# Substitutions in a minibinder against threonylcarbamoyl-AMP synthase

The target is a bacterial threonylcarbamoyl-AMP synthase: MHLRLLAVNRLLERGGLIAYPTEAVFGLGCDPLNGEAVQRLLHLKGRSQGKGVILLAGRIDLLLPYLAATATQLDQALATWPGPVTWVLPCRRDVPAWLTGGRGTLAVRVTDHPLAARLSNDFGDALVSTSANRSGSRPALTATEARWRLGGRVDHVVHGDTGGRGRPTEIRDGTTGGILRH

Starting binder: SADEELRDEMRDLLREILPDGEARDELEEELEIAMREGDEEAFERFARLVFRVVAANRSDDPPSNPLQAAFKAVRRMRKIFRRWRDEKRRDR

Predicted complex (target, then binder):
């Protein structure tokens, strides 16, 4: 049992913000069902609430309660997961607007990054995921860089390496199958 | 008795999000099945049923977000289930 992961889990439960490694870059994360935590995260980043957020999970079962995708849409996404592809899929109507940006869809990913997957699995829900940077700056690629850029504004920087991609992951539209590039 | 306390805690969480009735009784039975099977997949089947029942129950109610409450309750139940499973795997 990794004692630092238990402490991170409790931090997330209390609405804490973390920076943590993902496939390409460090991401910012928090409990998706804590609106105040999500608002803090968006404010830190300088990101509009209208853009919504990505939910990252270690297993599809942690995303299914948020989704209202058809079997065909879900099968397309599952063919790329676990992996570094984010899909925008129809969501249940009661998913909080701070996650969807007021739309009927939600950006989701089942990650193959071992540490990110474990963080989500140990927490027992998806995590909010967005690149670890202020808007207009390049994302942090190391824990040291994340700590230097954001350490006073997040509650914890999880130590670990990214998956080595160096750039944010691909985003696809679950309705059209088209690439959204963000 | 530790097992009984963990079961009671999870039942209390269900009772926080669903009214007394047949649907809740069926979910309590499904929880017992998941505990008997003892693996993560069994719990996640139970959790999916919880979300389906909660979604069906809220068509006329304008108050707080019952689905958000259900997500929180299921997350807490998952942690209890994992703790119970881990203790079950250890020798005494």
């Amino acid at each position: 049992m990794h004692l630092r992961l238990l402490a991170v889990n409790r931090l997330l439960e209390r609405g804490g913000l973390i920076a943590y490694p993902t496939e390409a870059v460090f991401g910012l994360g928090c409990d998706p069902l804590n609106g105040e935590a999500v608002q803090r995260l968006l404010h830190l980043k300088g990101r509009s609430q209208g853009k919504g957020v990505i939910l990252l999970a270690g297993r599809i079962d942690l995303l299914l309660p948020y989704l209202a995708a058809t079997a065909t849409q879900l099968d397309q996404a599952l063919a790329t997961w676990p992996g570094p592809v984010t899909w925008v899929l129809p969501c249940r109507r009661d998913v909080p607007a701070w996650l969807t940006g007021g739309r009927g869809t939600l950006a989701v990913r089942v990650t193959d990054h071992p540490l990110a997957a474990r963080l989500s699995n140990d927490f027992g829900d998806a995590l909010v995921s967005t690149s670890a940077n202020r808007s207009g700056s390049r994302p942090a690629l190391t824990a040291t860089e994340a700590r230097w850029r954001l350490g006073g504004r997040v509650d914890h920087v999880v130590h670990g390496d990214t998956g080595g991609r160096g750039r944010p992951t691909e985003i696809r539209d679950g309705t059209t199958g088209g690439i959204l590039r963000h | 008795s530790a097992d009984e306390e963990l079961r009671d805690e999870m039942r209390d969480l269900l009772r926080e999000i669903l009214p007394d009735g047949e649907a809740r009784d069926e979910l309590e039975e499904e929880l017992e099945i998941a505990m008997r099977e003892g693996d993560e997949e069994a719990f996640e089947r139970f959790a999916r049923l919880v979300f389906r029942v909660v979604a069906a129950n809220r068509s006329d109610d304008p108050p707080s977000n019952p689905l958000q409450a259900a997500f929180k309750a299921v997350r807490r139940m998952r942690k209890i289930f994992r703790r119970w499973r881990d203790e079950k795997r250890r020798d005494r």

Every structure and outcome here comes from computation, not from laboratory measurement.

## F to I at position 51, R to H at 58, R to Y at 75

Q: Binder F51 rests on target P65, R58 forms a salt bridge with target D94, and R75 bridges target D31 and D125. How does this mutant stack up against the starting design?

A: Behind it in predicted binding, so the start is kept. No reliable pose emerges, though lost salt bridges are a plausible cause.

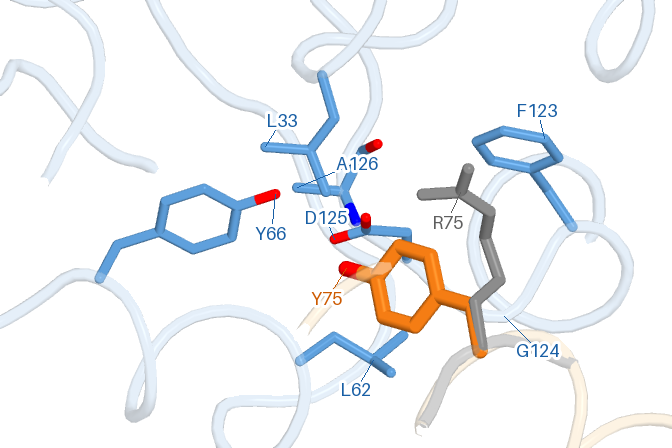
R to Y at position 75, overlaid on the earlier pose near target F123 and D125, with the old side chain gray, the new orange and target residues blue. These views use one predicted model apiece and draw its polar contacts as dashes; a bond that most other predictions lack is treated as absent in the text.

## A to I at position 55, R to P at 78, R to E at 82

Q: Binder A55 grazes target R92, while binder R78 and R82 hydrogen-bond to the target backbone at G124 and N121, respectively. Do these substitutions raise predicted binding?

A: They don't; they lower it and are dropped. The binder's placement is uncertain, but proline may disrupt its fourth helix.

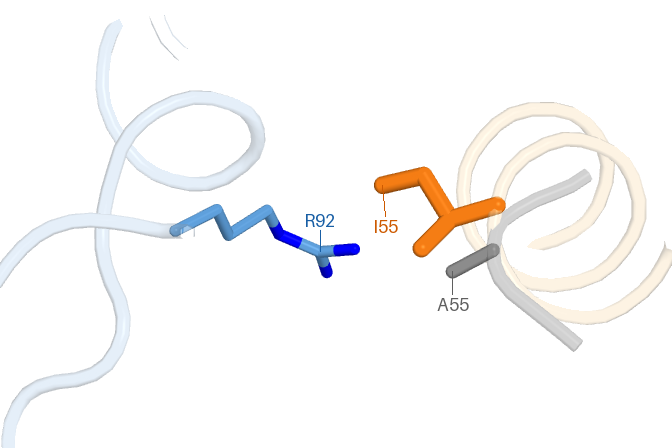
A to I at position 55, overlaid on the earlier pose beside target R92.

## R to F at position 58, R to E at 75, R to A at 82

Q: Binder R58 and R75 pair with target aspartates, and R82 bonds to the backbone of target N121. Is this mutant likely to strengthen binding?

A: No, it is predicted to weaken it, and the start stays. The model settles on no pose; glutamate may repel target D31 and D125.

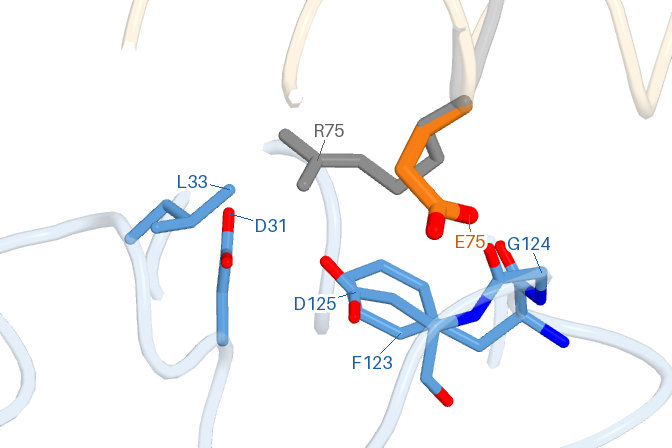
R to E at position 75, overlaid on the earlier pose near target D31 and D125.

## L to F at position 67, F to M at 71, K to Q at 79

Q: Binder L67 touches target R92 and D94, F71 covers target L33, P65 and Y66, and K79 pairs with target E13. Does this mutant hold the target more firmly?

A: Yes, far more firmly in the prediction, making it the best design so far. Binder F67 adds target P65, Y66 and V95, while M71 keeps the old partners. Binder Q79 hydrogen-bonds to target E13 and the F123 backbone, and binder R82 gains a salt bridge to target D122. Wider nonpolar packing and the new polar contacts may all contribute.

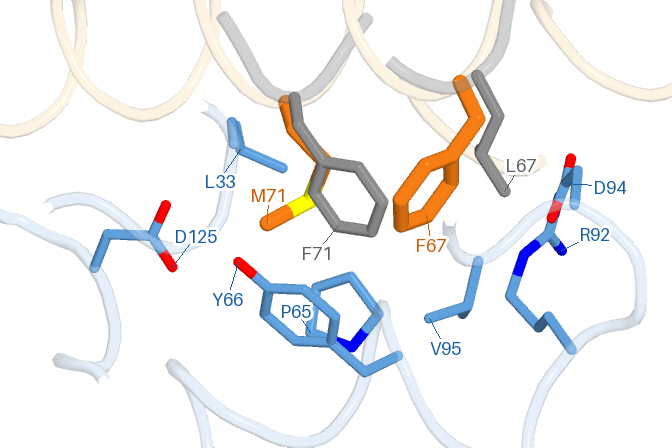
L to F at position 67 and F to M at 71, near target L33, P65 and Y66.

## L to T at position 6, I to K at 33, R to V at 82

Q: Binder L6 and I33 have no lasting target contact, while R82 pairs with target D122. How does predicted affinity change?

A: It rises, and all three substitutions carry forward. None of the new residues touches the target consistently, so the contacts leave the gain unexplained.

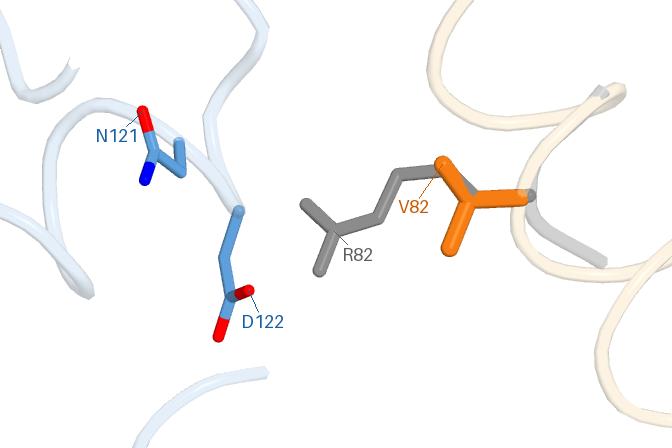
R to V at position 82, near target N121 and D122.

## E to R at position 40, F to L at 51, R to N at 78

Q: Binder E40 pairs with target R59, F51 meets target P65, and R78 lies against target L62 and G124. How does this mutant compare with the best design so far?

A: Far behind in predicted binding, so it is discarded. Binder R40 faces a like charge in target R59, L51 still meets target P65, and N78 keeps target G124 but loses L62. Repulsion and thinner packing are likely costs.

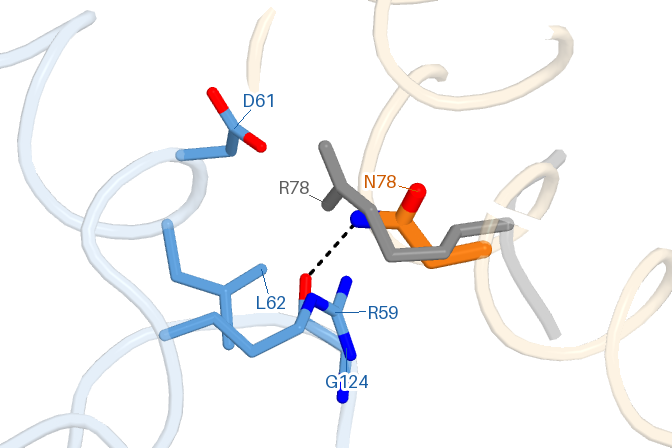
R to N at position 78, near target L62 and G124.

## E to K at position 44, F to I at 51, R to N at 75

Q: Binder E44 pairs with target R59, F51 touches target P65, and R75 bridges target D31 and D125. Does this mutant raise predicted binding?

A: It doesn't; it lowers it sharply and is set aside. There is no dependable pose, but removing salt bridges from two helices could account for the drop.

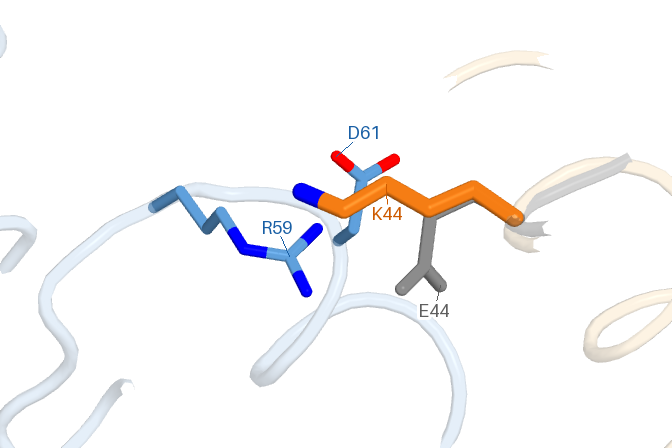
E to K at position 44, overlaid on the earlier pose near target R59 and D61.

## E to Q at position 44, A to G at 55

Q: Binder E44 lies between target R59, which attracts it, and D61, which shares its charge. Binder A55 brushes target R92. Are these substitutions likely to strengthen binding?

A: No, weaker binding is expected, and neither is kept. Binder Q44 touches target D61 but loses R59, and binder G55 makes no stable contact. The salt bridge may outweigh the relieved repulsion, or glycine may loosen the helix.

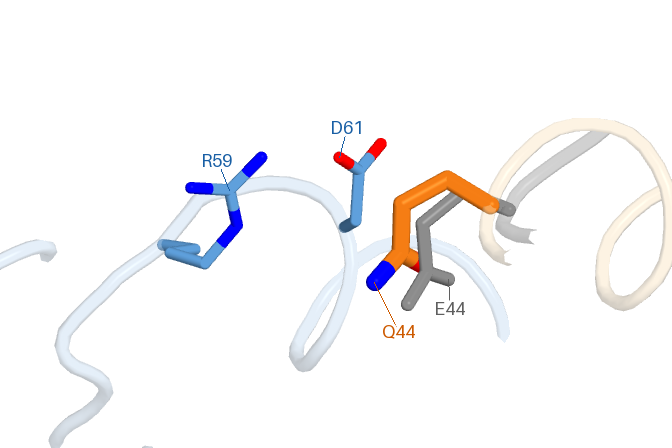
E to Q at position 44, near target R59 and D61.

## R to E at position 58, N to F at 65, R to T at 75

Q: In the binder's loop, R58 pairs with target D94 and N65 grazes it. Binder R75 bridges target D31 and D125. Does this mutant leave the target bound more firmly?

A: No, far less firmly in the model, so it is dropped. Binder E58 pairs with target R92 but sits near acidic D94, and binder F65 finds no steady partner. Binder T75 retains only target G124. Although binder K72 picks up target D31, that probably cannot replace arginine's double bridge.

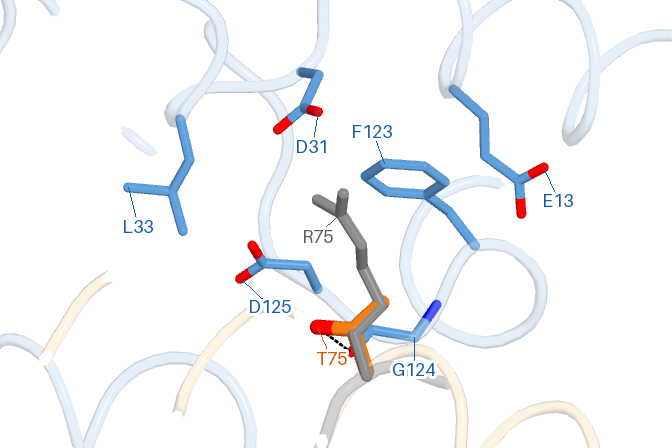
R to T at position 75, near target D31, G124 and D125.

## E to R at position 40, E to D at 44, R to I at 75

Q: Binder E40 and E44 both pair with target R59, and binder R75 with target D31 and D125. What happens to predicted affinity?

A: It falls steeply, and the best design so far stands. The pose is unresolved, but charge pairing probably suffers at both sites.

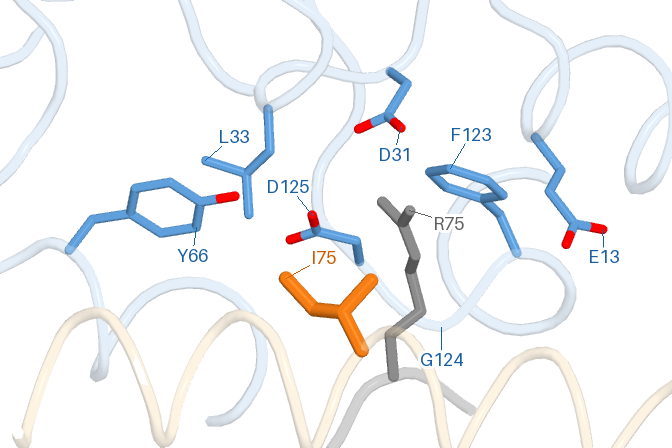
R to I at position 75, near target D31 and D125.

## F to M at position 67, Q to V at 68

Q: Binder F67 touches target P65, Y66 and D94 through P96. Binder Q68 leans on target L33 and hydrogen-bonds to its backbone. How does this mutant stack up against the best design so far?

A: Ahead of it in predicted binding, so both substitutions carry forward. Binder M67 touches only target D94, V68 sits against target L33 and P96, and binder N65 gains a hydrogen bond to the target's D94 backbone. Valine may suit this nonpolar patch, though neither substitution is tested alone.

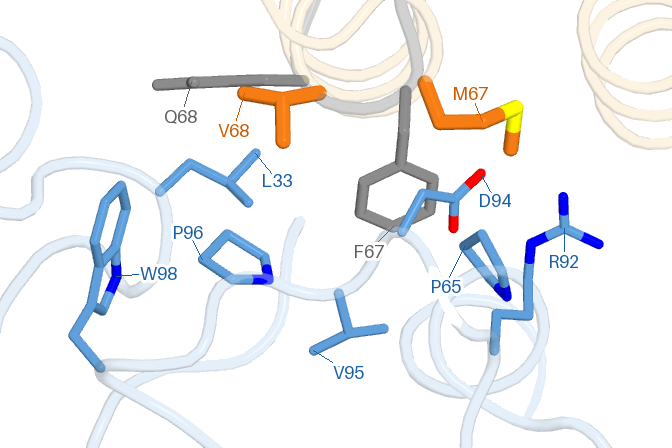
F to M at position 67 and Q to V at 68, near target L33, D94 and P96.

## N to L at position 65, M to R at 67, R to K at 75

Q: Binder N65 and M67 both engage target D94. Binder R75 bridges target D31 and D125 while lying along F123 and G124. Do these substitutions raise predicted binding?

A: They don't; they lower it greatly and are discarded. Binder L65 loses the backbone bond, and R67 bonds to the backbone of target P65 but approaches positive target R92. Binder K75 keeps both salt bridges while losing target G124, suggesting that those bridges alone are not enough.

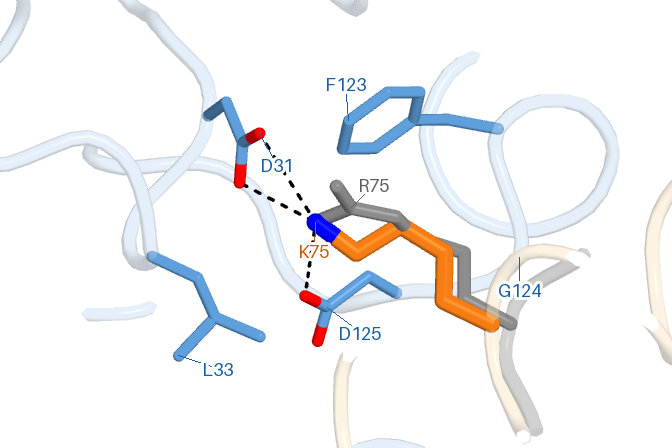
R to K at position 75, near target D31 and D125.

## R to I at position 58, D to G at 60

Q: In the best design so far, neither of these binder loop residues contacts the target consistently. Is replacing them likely to strengthen binding?

A: No, the prediction is roughly neutral, and the mutant is not adopted. Binder I58 just brushes target D94, and binder M67 adds target R92. These two loop positions seem to contribute little.

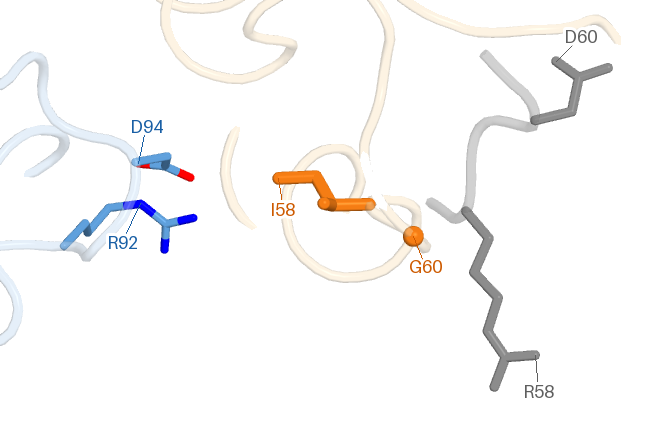
R to I at position 58 and D to G at 60, with target R92 and D94.

## R to P at position 48, N to R at 65, R to D at 75

Q: Binder R48 pairs with target D61, N65 bonds to the backbone of target D94, and R75 bridges target D31 and D125. Does this mutant grip more firmly?

A: No, much less firmly by computation, so it is dropped. No trustworthy pose results. Proline may distort the third helix, and aspartate would bring negative charge to an acidic patch.

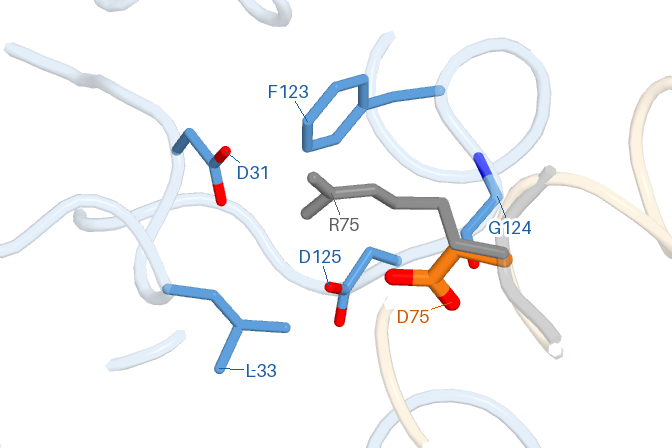
R to D at position 75, overlaid on the earlier pose near target D31 and D125.

## E to S at position 44, F to N at 51, D to E at 86

Q: Binder E44 pairs with target R59, F51 rests on target P65, and binder D86 has no regular partner. How does predicted affinity respond?

A: It falls sharply, and nothing is kept. Binder S44 hydrogen-bonds to target D61 but loses R59. Binder N51 hardly reaches target P65, binder E86 stays unengaged, and R78 loses its bond to target G124. Lost charge pairing and nonpolar packing may both matter.

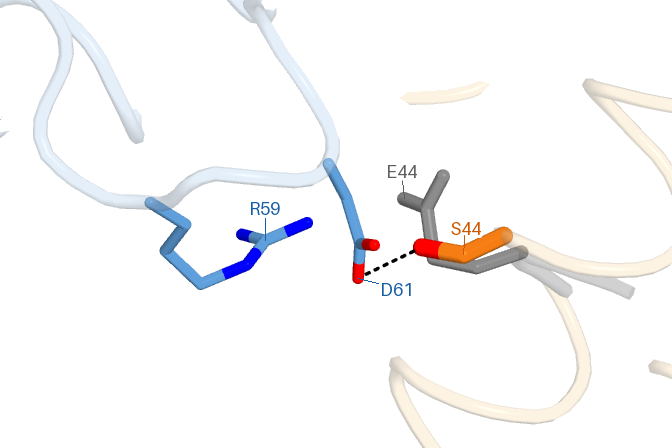
E to S at position 44, near target R59 and D61.

## F to V at position 51, A to Q at 55, R to N at 78

Q: Binder F51 meets target P65, A55 grazes target R92, and R78 lies against target L62 and G124. Where does this mutant stand against the best design so far?

A: Far behind in predicted binding. Binder V51 keeps target P65 and Q55 rests on target R92, but N78 again loses target L62. Binder E40 also loses its salt bridge to target R59, so the smaller side chains may let this edge shift.

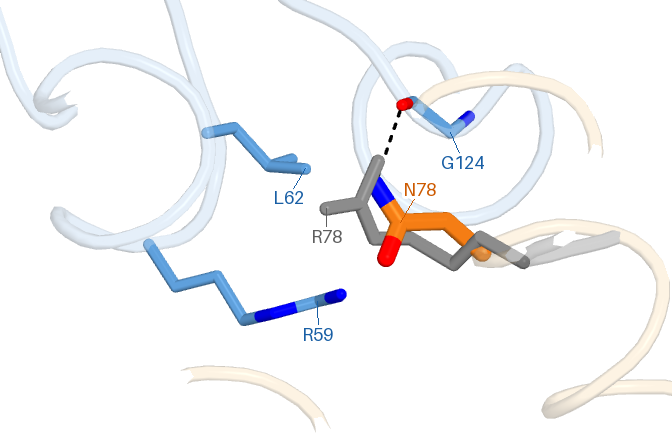
R to N at position 78, near target R59, L62 and G124.

## What this target wants from a binder

The best design overall is the eleventh mutant, predicted to bind far better than the start. It carries T6, K33, M67, V68, M71, Q79 and V82.

Final binder: SADEETRDEMRDLLREILPDGEARDELEEELEKAMREGDEEAFERFARLVFRVVAANRSDDPPSNPMVAAMKAVRRMRQIFVRWRDEKRRDR

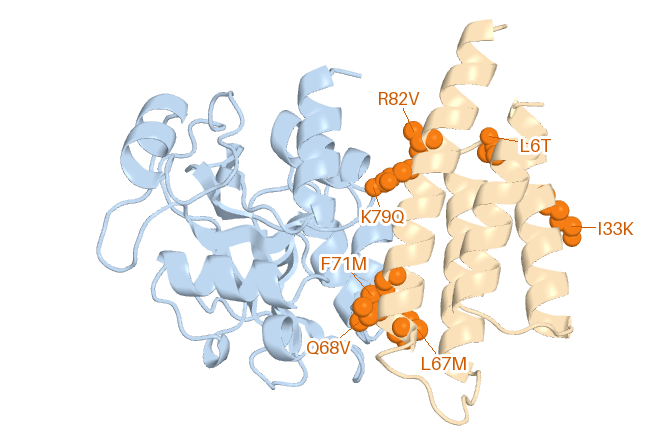
The final complex, with the target pale blue, the binder pale orange and side chains that differ from the start as orange spheres.

The predictions favor an interface carried by the binder's third and fourth helices, although grouped substitutions leave each residue's share uncertain. On the third, they favor acidic E40 and E44 facing target R59, basic R48 facing target D61, and aromatic F51 on target P65.

On the fourth, they favor flexible M67 against target D94, and nonpolar V68 and M71 over the patch around target L33. Binder R75 supplies charge and reach toward target D31 and D125, and long R78 spans target L62 and G124. The amides of binder Q79 and loop residue N65 supply hydrogen bonds to the target backbone.

The predictions argue against replacing binder R75, since every such mutant fares worse, even one with lysine. They also disfavor mutants that shrink binder F51 or R78, remove the glutamates facing target R59, or put proline in an interface helix.